The target is a type II toxin-antitoxin system PemK/MazF family toxin from Jiangella.

Target sequence: MNPGELWSLEDGNTRLVLSHPTYNASKANLVVTCPVVREPRSFQPFAVPISNGHVLADRLMTHPRHWLIEQRGELTDAELAAVHEHLSFLLDL

Starting binder: SEEEEELFKNILLMLQLLFSPDPRARRFAKLVAGQHFDVEEGRKEVESNGELRKLVLEFARTGDEKIVRELVKKFSAEEIVLMGVIVMEELQ

Structure prediction before any mutation:
Amino acid sequence: MNPGELWSLEDGNTRLVLSHPTYNASKANLVVTCPVVREPRSFQPFAVPISNGHVLADRLMTHPRHWLIEQRGELTDAELAAVHEHLSFLLDL
Amino acid sequence: SEEEEELFKNILLMLQLLFSPDPRARRFAKLVAGQHFDVEEGRKEVESNGELRKLVLEFARTGDEKIVRELVKKFSAEEIVLMGVIVMEELQ
Repeated sequence: MNPGELWSLEDGNTRLVLSHPTYNASKANLVVTCPVVREPRSFQPFAVPISNGHVLADRLMTHPRHWLIEQRGELTDAELAAVHEHLSFLLDL
Repeated sequence: SEEEEELFKNILLMLQLLFSPDPRARRFAKLVAGQHFDVEEGRKEVESNGELRKLVLEFARTGDEKIVRELVKKFSAEEIVLMGVIVMEELQ
């Protein structure tokens, strides 16, 4: 499980994995993710466009790794870089 | 409605970033505009809109949220954001 991967929850919703691979594989059973939605209801600055939807980059969540049940794809390097730019601004890095 | 309030908050945030005293915030807001909209084509469509320009300029000078409420009632998010970019660049 690697940063940039798109995974489904049991309810069918999609999450983007952001946490480091070593953290994801750890005994903590935790990952850091953002929601992916097809279309936000209205203009949202932190809704980063990707090929099949939008990453809500300001909606970070740390949750149990096992909530993620099936990998559905991954972001391109350019798409992930765009998400990282939003996170860097949000977190003042 | 909830949707209208969400749009207002997001447009307000976008304009606050575009007119922030922090150049990092202004640069980031311009990046965001380009991610959501075709800036080159969209600028041509909004640049002659005098009412939109006047309201965005007044927000840039006052920070008054009531102006943003008027903007979201009259114009699309794309129109407002792209006029925001135009005005921000003119004030530099």

Every structure and binding outcome here is a computed prediction, and nothing has been measured.

## Step 1: L7 and H36

Is the binder's L7→R + H36→F variant predicted to bind the target more strongly?

Prediction: No, it appears to bind far more weakly. In the starting design, L7 rests against target S42, while H36 touches target F43 and hydrogen-bonds to the target backbone at P45 and A47. Phenylalanine cannot form those bonds, and arginine adds bulk and charge. Either may contribute, but the variant cannot be placed reliably on the target. The starting design remains the template, the best design so far, on which the next mutations are made.

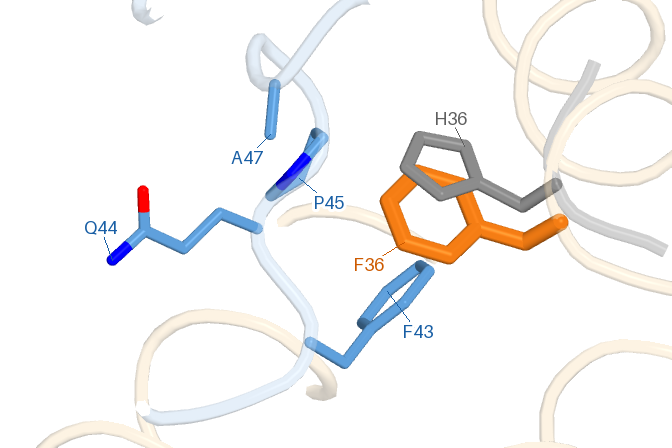
H36→F beside target F43, Q44, P45 and A47, with the old side chain gray, the new one orange and target residues blue. In every panel, a dashed line is a polar contact in that particular model; some don't hold up in repeat predictions, and the text doesn't count them.

## Step 2: M14 and Q35

True or false: is M14→Q + Q35→E expected to outperform the template in binding?

Prediction: True, by a wide margin. Q14, in helix 1, lies against target F43 as methionine does. In helix 2, E35 keeps the hydrogen bond to target H86 and now also fits against that residue and target P49. A carboxylate may be a better partner for histidine, although the two mutations' effects cannot be separated. Binder L13 and V32 also gain contacts with target P45 and F43, respectively. Both mutations enter the template.

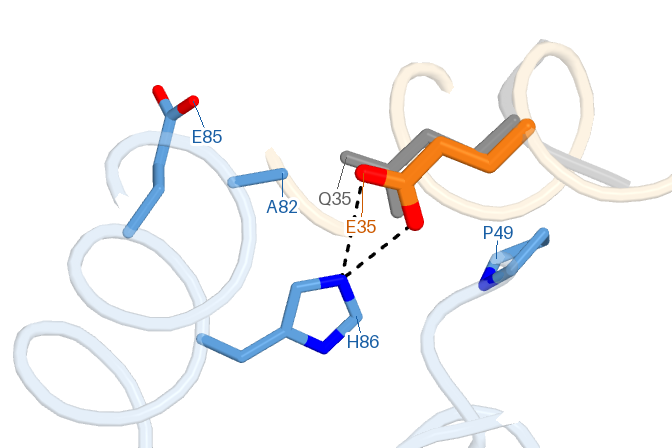
Q35→E with target P49, A82, E85 and H86.

## Step 3: E2 and A25

Is E2→D + A25→S something I'd regret ordering, going by predicted binding?

Prediction: No, binding improves. Binder E2 only grazes target R41, and D2 has no lasting contact. Position 25 sits against target F89 as either alanine or serine, and binder L13 loses its contact with target P45. These contacts do not explain the gain. Both mutations are carried forward.

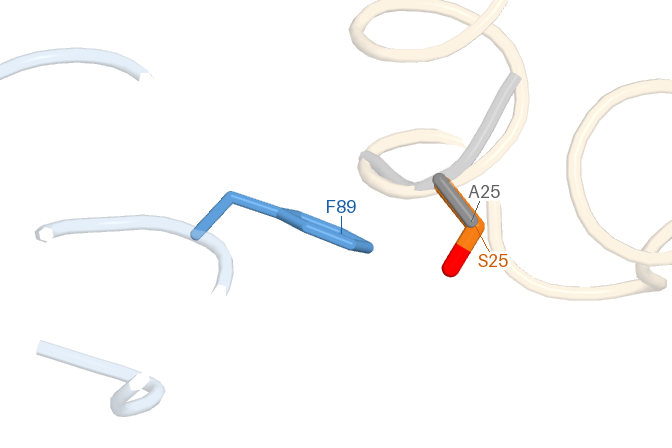
A25→S next to target F89.

## Step 4: F28 and A77

Would F28→Y + A77→G help or hurt the modelled interaction?

Prediction: Hurt, badly. Y28 meets the same target residues as phenylalanine, F46, H86 and F89, but its hydroxyl may be costly to bury among those rings. In helix 6, glycine loses alanine's contact with target F43 and could also loosen the helix. The template stays as it is.

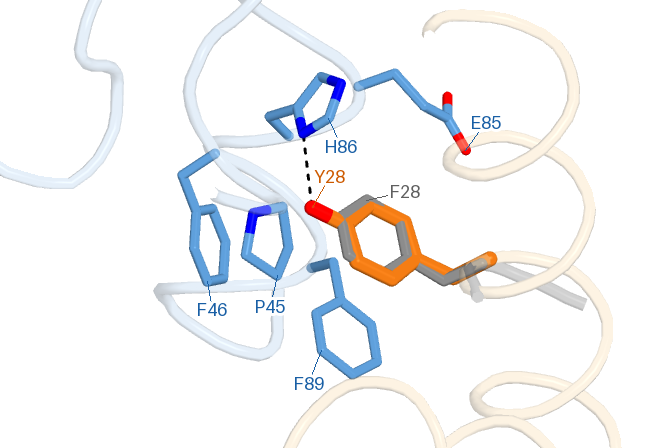
F28→Y among target F46, H86 and F89.

## Step 5: D2 and L17

Is the D2→E + L17→F variant predicted to bind more strongly?

Prediction: No, it appears comparable. Binder L17 touches target F89, and the larger F17 reaches target F46 too. Position 2 makes no stable contact either way, while binder E3 settles against target R41. The added contacts bring no net benefit in this pairing, so neither mutation is kept.

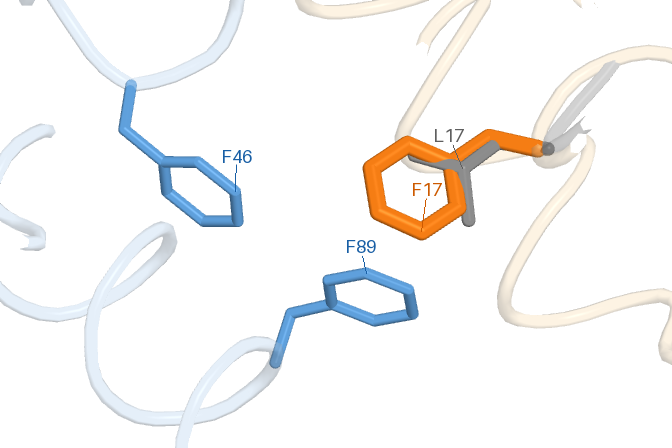
L17→F beside target F46 and F89.

## Step 6: E35 and A77

True or false: should E35→V + A77→N beat the template in computed binding?

Prediction: False, it falls far short. V35 still touches target P49, as binder H36 now does, but loses both packing and hydrogen bonding with target H86. N77 stays against target F43, where a polar amide may fit less well than a methyl group. The template is unchanged.

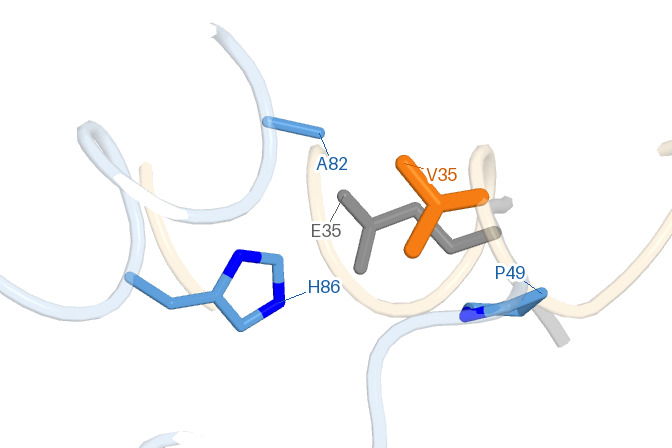
E35→V near target P49, A82 and H86.

## Step 7: S25 and E35

Would I regret ordering S25→A + E35→L, judging by modelled binding?

Prediction: Probably; binding gets worse. Leucine keeps the contact with target P49 but has no polar group to offer target H86. A25 still meets target F89, yet neighbouring binder R24 loses its contact with that ring and a hydrogen bond to target S88. Binder H36 gains contact with target P49 but drops a backbone bond to target Q44. The lost polar links may explain the decline, and the pair is dropped.

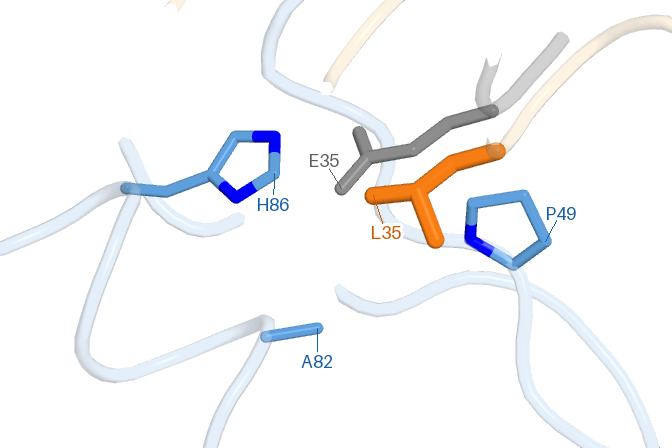
E35→L with target P49, A82 and H86.

## Step 8: E6 and E35

Is E6→T + E35→N expected to help or hurt the interaction?

Prediction: Hurt, and by a lot. Binder E6 hydrogen-bonds to target Q44, whereas T6 merely brushes target S42. N35 only skims target P49 and H86. Both replacements are polar but seem too short to reach the original partners, and neither is adopted.

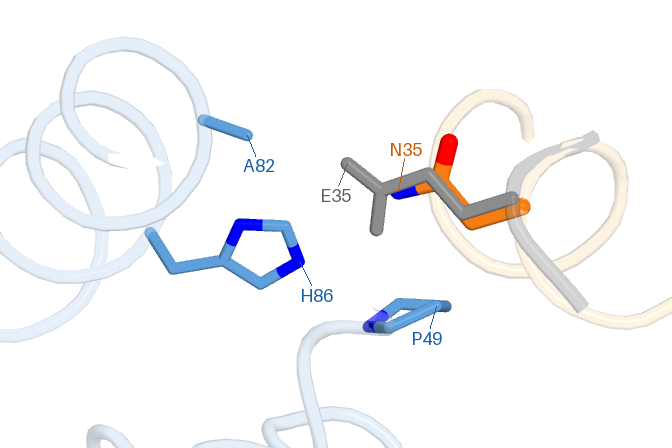
E35→N beside target P49, A82 and H86.

## Step 9: L7 and E35

Is the L7→I + E35→S variant predicted to bind more tightly?

Prediction: No, it appears much weaker. I7 preserves leucine's contact with target S42, while S35 loses target H86 and hardly reaches target P49. That points toward position 35, though branched isoleucine may also suit helix 1 less well. The template stands.

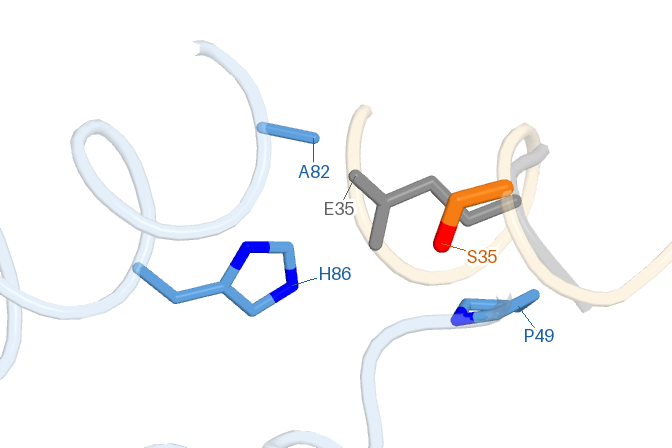
E35→S near target P49, A82 and H86.

## Step 10: Q14 and A77

True or false: would Q14→R + A77→T outperform the template in predicted binding?

Prediction: False, it would underperform severely. Both original residues lie against target F43, and a long, charged arginine or a branched threonine might crowd that ring. This is tentative, since no dependable bound arrangement emerges for the variant. Both mutations are discarded.

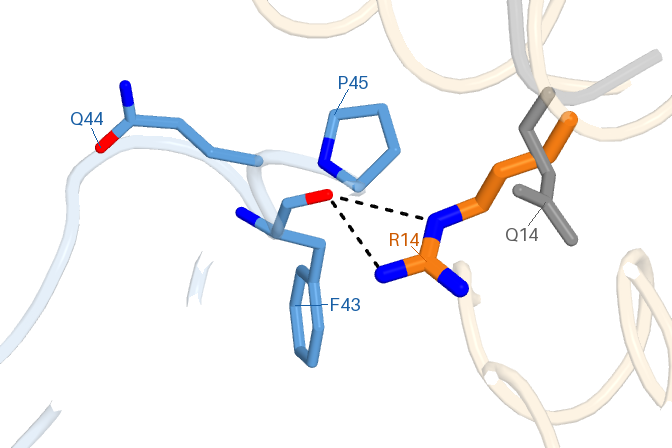
Q14→R with target F43, Q44 and P45.

## Step 11: E35 and E78

Is E35→A + E78→K an order I'd regret, as far as computed binding goes?

Prediction: Probably; binding weakens. A35 gives up the hydrogen bond to target H86 and most of the contact with target P49. Binder position 78 has no steady partner with either charge, so the shortened side chain at 35 is the likelier cause. The template is retained.

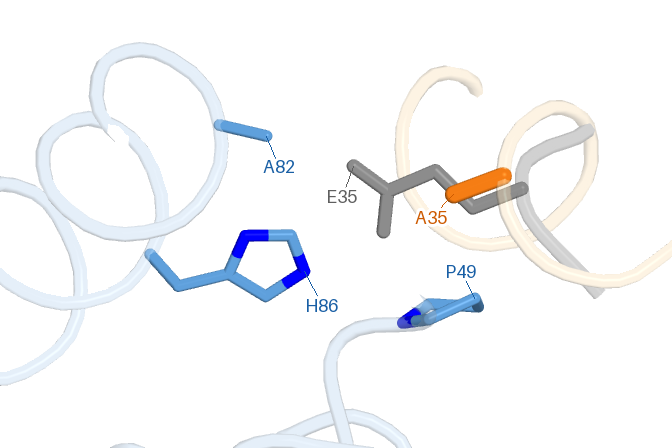
E35→A beside target P49, A82 and H86.

## Step 12: R24 and F37

Would R24→L + F37→P help or hurt the predicted interaction?

Prediction: Hurt, heavily. Binder R24 forms a salt bridge with target D92, leans on target F89, and hydrogen-bonds to target S88 and the backbone of S88 and L93. Leucine manages only a glancing touch on target F89. In the loop after helix 2, P37 loses contact with target F43, and adjacent binder H36 loses its backbone bonds to target Q44 and A47, perhaps because proline reshapes the loop. Neither mutation is kept.

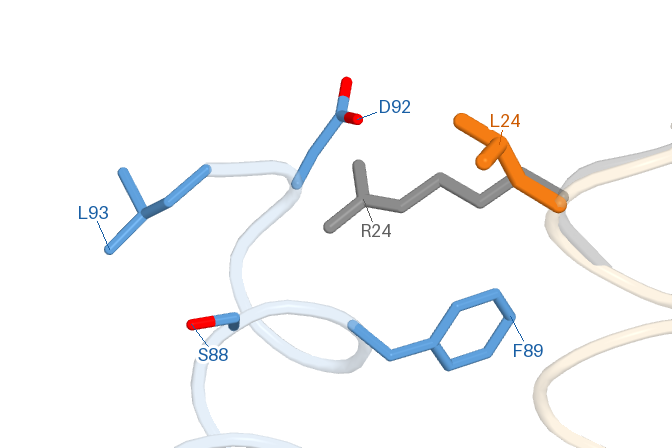
R24→L among target S88, F89, D92 and L93.

## Step 13: E3 and F37

Is the E3→A + F37→L variant predicted to bind more strongly?

Prediction: No, it appears to bind more weakly. Position 3 just grazes target R41 before and after. L37 fails to hold phenylalanine's contact with target F43, suggesting that a ring serves better here than a smaller hydrophobic group. Binder L13 regains contact with target P45, but the template stays ahead.

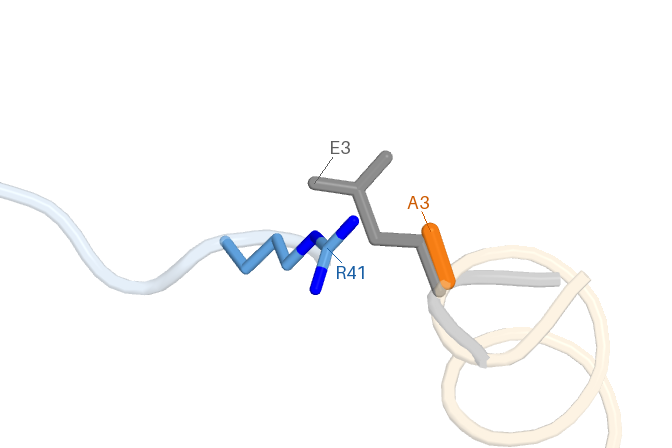
E3→A next to target R41.

## Step 14: E35 and L57

True or false: is E35→Q + L57→E expected to bind better than the template?

Prediction: False, it does far worse. Q35 keeps the hydrogen bond to target H86 but no longer fits closely against it or target P49. Position 57, in helix 4, has no stable target contact, though a charge in place of leucine could destabilize the binder's own fold. The pair is set aside.

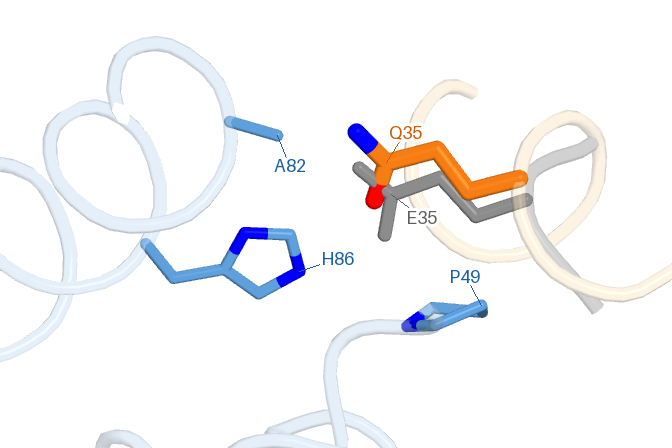
E35→Q with target P49, A82 and H86.

## Step 15: L12 and L17

Would I regret ordering L12→K + L17→F, in terms of predicted binding?

Prediction: No, it improves binding. F17 again adds target F46 to the existing contact with target F89, plausibly a good aromatic fit. Position 12 has no lasting target contact as leucine or lysine. Because L17→F only ties when paired with D2→E in step 5, K12 may help indirectly, or D2→E may mask a benefit. Both mutations join the template.

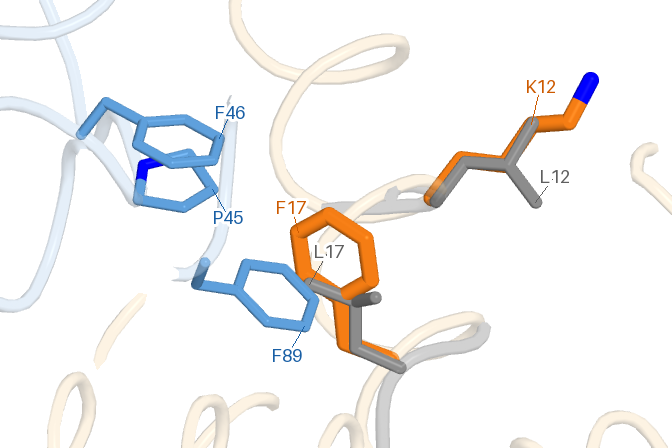
L17→F and L12→K, shown with target P45, F46 and F89.

## Step 16: L7 and E35

Would L7→K + E35→D help or hurt the computed interaction?

Prediction: Hurt, greatly. K7 retains little of leucine's contact with target S42. D35 keeps the negative charge and touches target P49, but loses target H86, suggesting that glutamate's length matters. The template does not change.

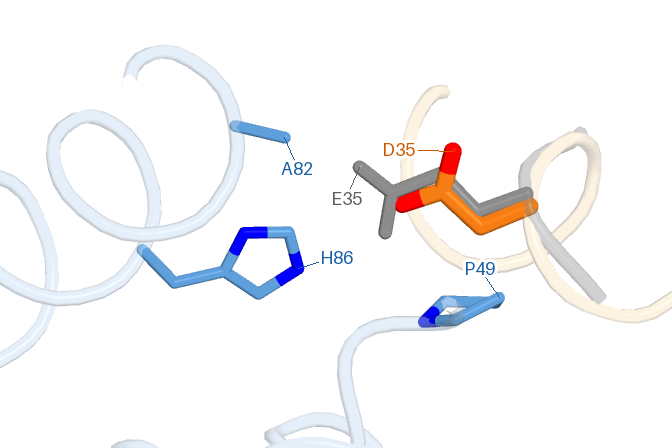
E35→D near target P49, A82 and H86.

## Step 17: E6 and L31

Is the E6→W + L31→R variant predicted to bind more tightly?

Prediction: No, it appears about equal. Binder E6 has a salt bridge to target R41 and a hydrogen bond to target Q44; tryptophan instead lies against both and hydrogen-bonds to target S42. R31 touches target E85 as leucine does, without forming a salt bridge. Binder L13 gains contact with target P45, but binder L7 leaves target S42 and binder N10 loses its backbone bond to target F43. Gains and losses may cancel, and the template is kept.

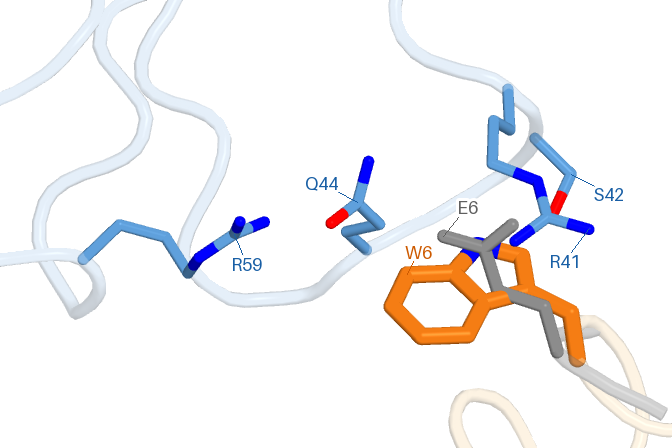
E6→W among target R41, S42, Q44 and R59.

## Step 18: Q14 and L31

True or false: would Q14→L + L31→R outperform the template in modelled binding?

Prediction: False, it trails by a large margin. Position 14 still touches target F43 and position 31 still touches target E85, so the contacts offer no explanation. L31→R is tolerated in step 17, which casts suspicion on Q14→L without isolating it. Neither is adopted.

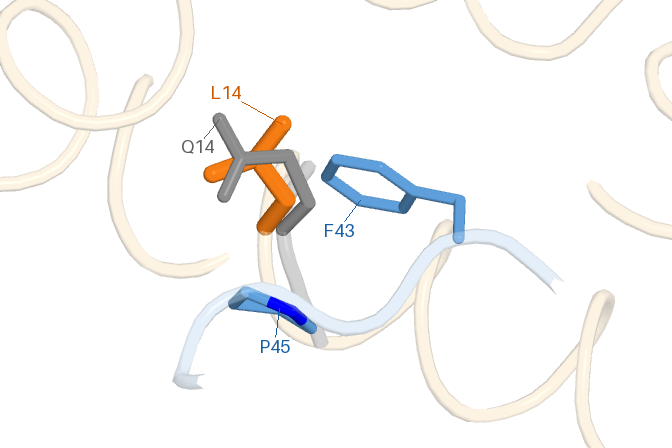
Q14→L beside target F43 and P45.

## What does this target want from a binder?

The best design is the template from step 15, carrying E2→D + L12→K + M14→Q + L17→F + A25→S + Q35→E. It is predicted to bind far better than the start, with a confidently modelled interface.

Final binder: SDEEEELFKNIKLQLQFLFSPDPRSRRFAKLVAGEHFDVEEGRKEVESNGELRKLVLEFARTGDEKIVRELVKKFSAEEIVLMGVIVMEELQ

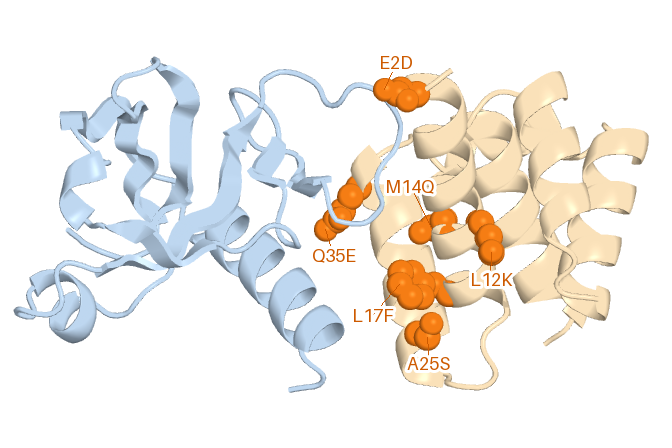
The final complex, with the target pale blue, the binder pale orange and side chains that differ from the start as orange spheres.

The predictions favor a binder that surrounds target F43, here using N10, I11, Q14, V32, H36, F37, A77 and V81. The preferred combination has glutamine at 14, an aromatic ring at 37 and a small alanine at 77. Binder F17 and F28 supply further rings against target F46 and F89, and binder L7 covers target S42.

They also favor polar groups with enough reach. Binder E35 spans target P49 and H86, and every variant replacing it fares worse. Binder R24 engages target S88, D92 and L93, while binder N10 and H36 hydrogen-bond to the target backbone. Binder positions 6 and 31 seem more tolerant.

Because mutations come in pairs, preferences at single positions remain inferences. With that caution, the predictions argue against shortening or neutralizing binder E35, removing the hydrogen-bonding groups at 24 or 36, adding a hydroxyl at 28, or disturbing the fit of 14, 37 and 77 around target F43.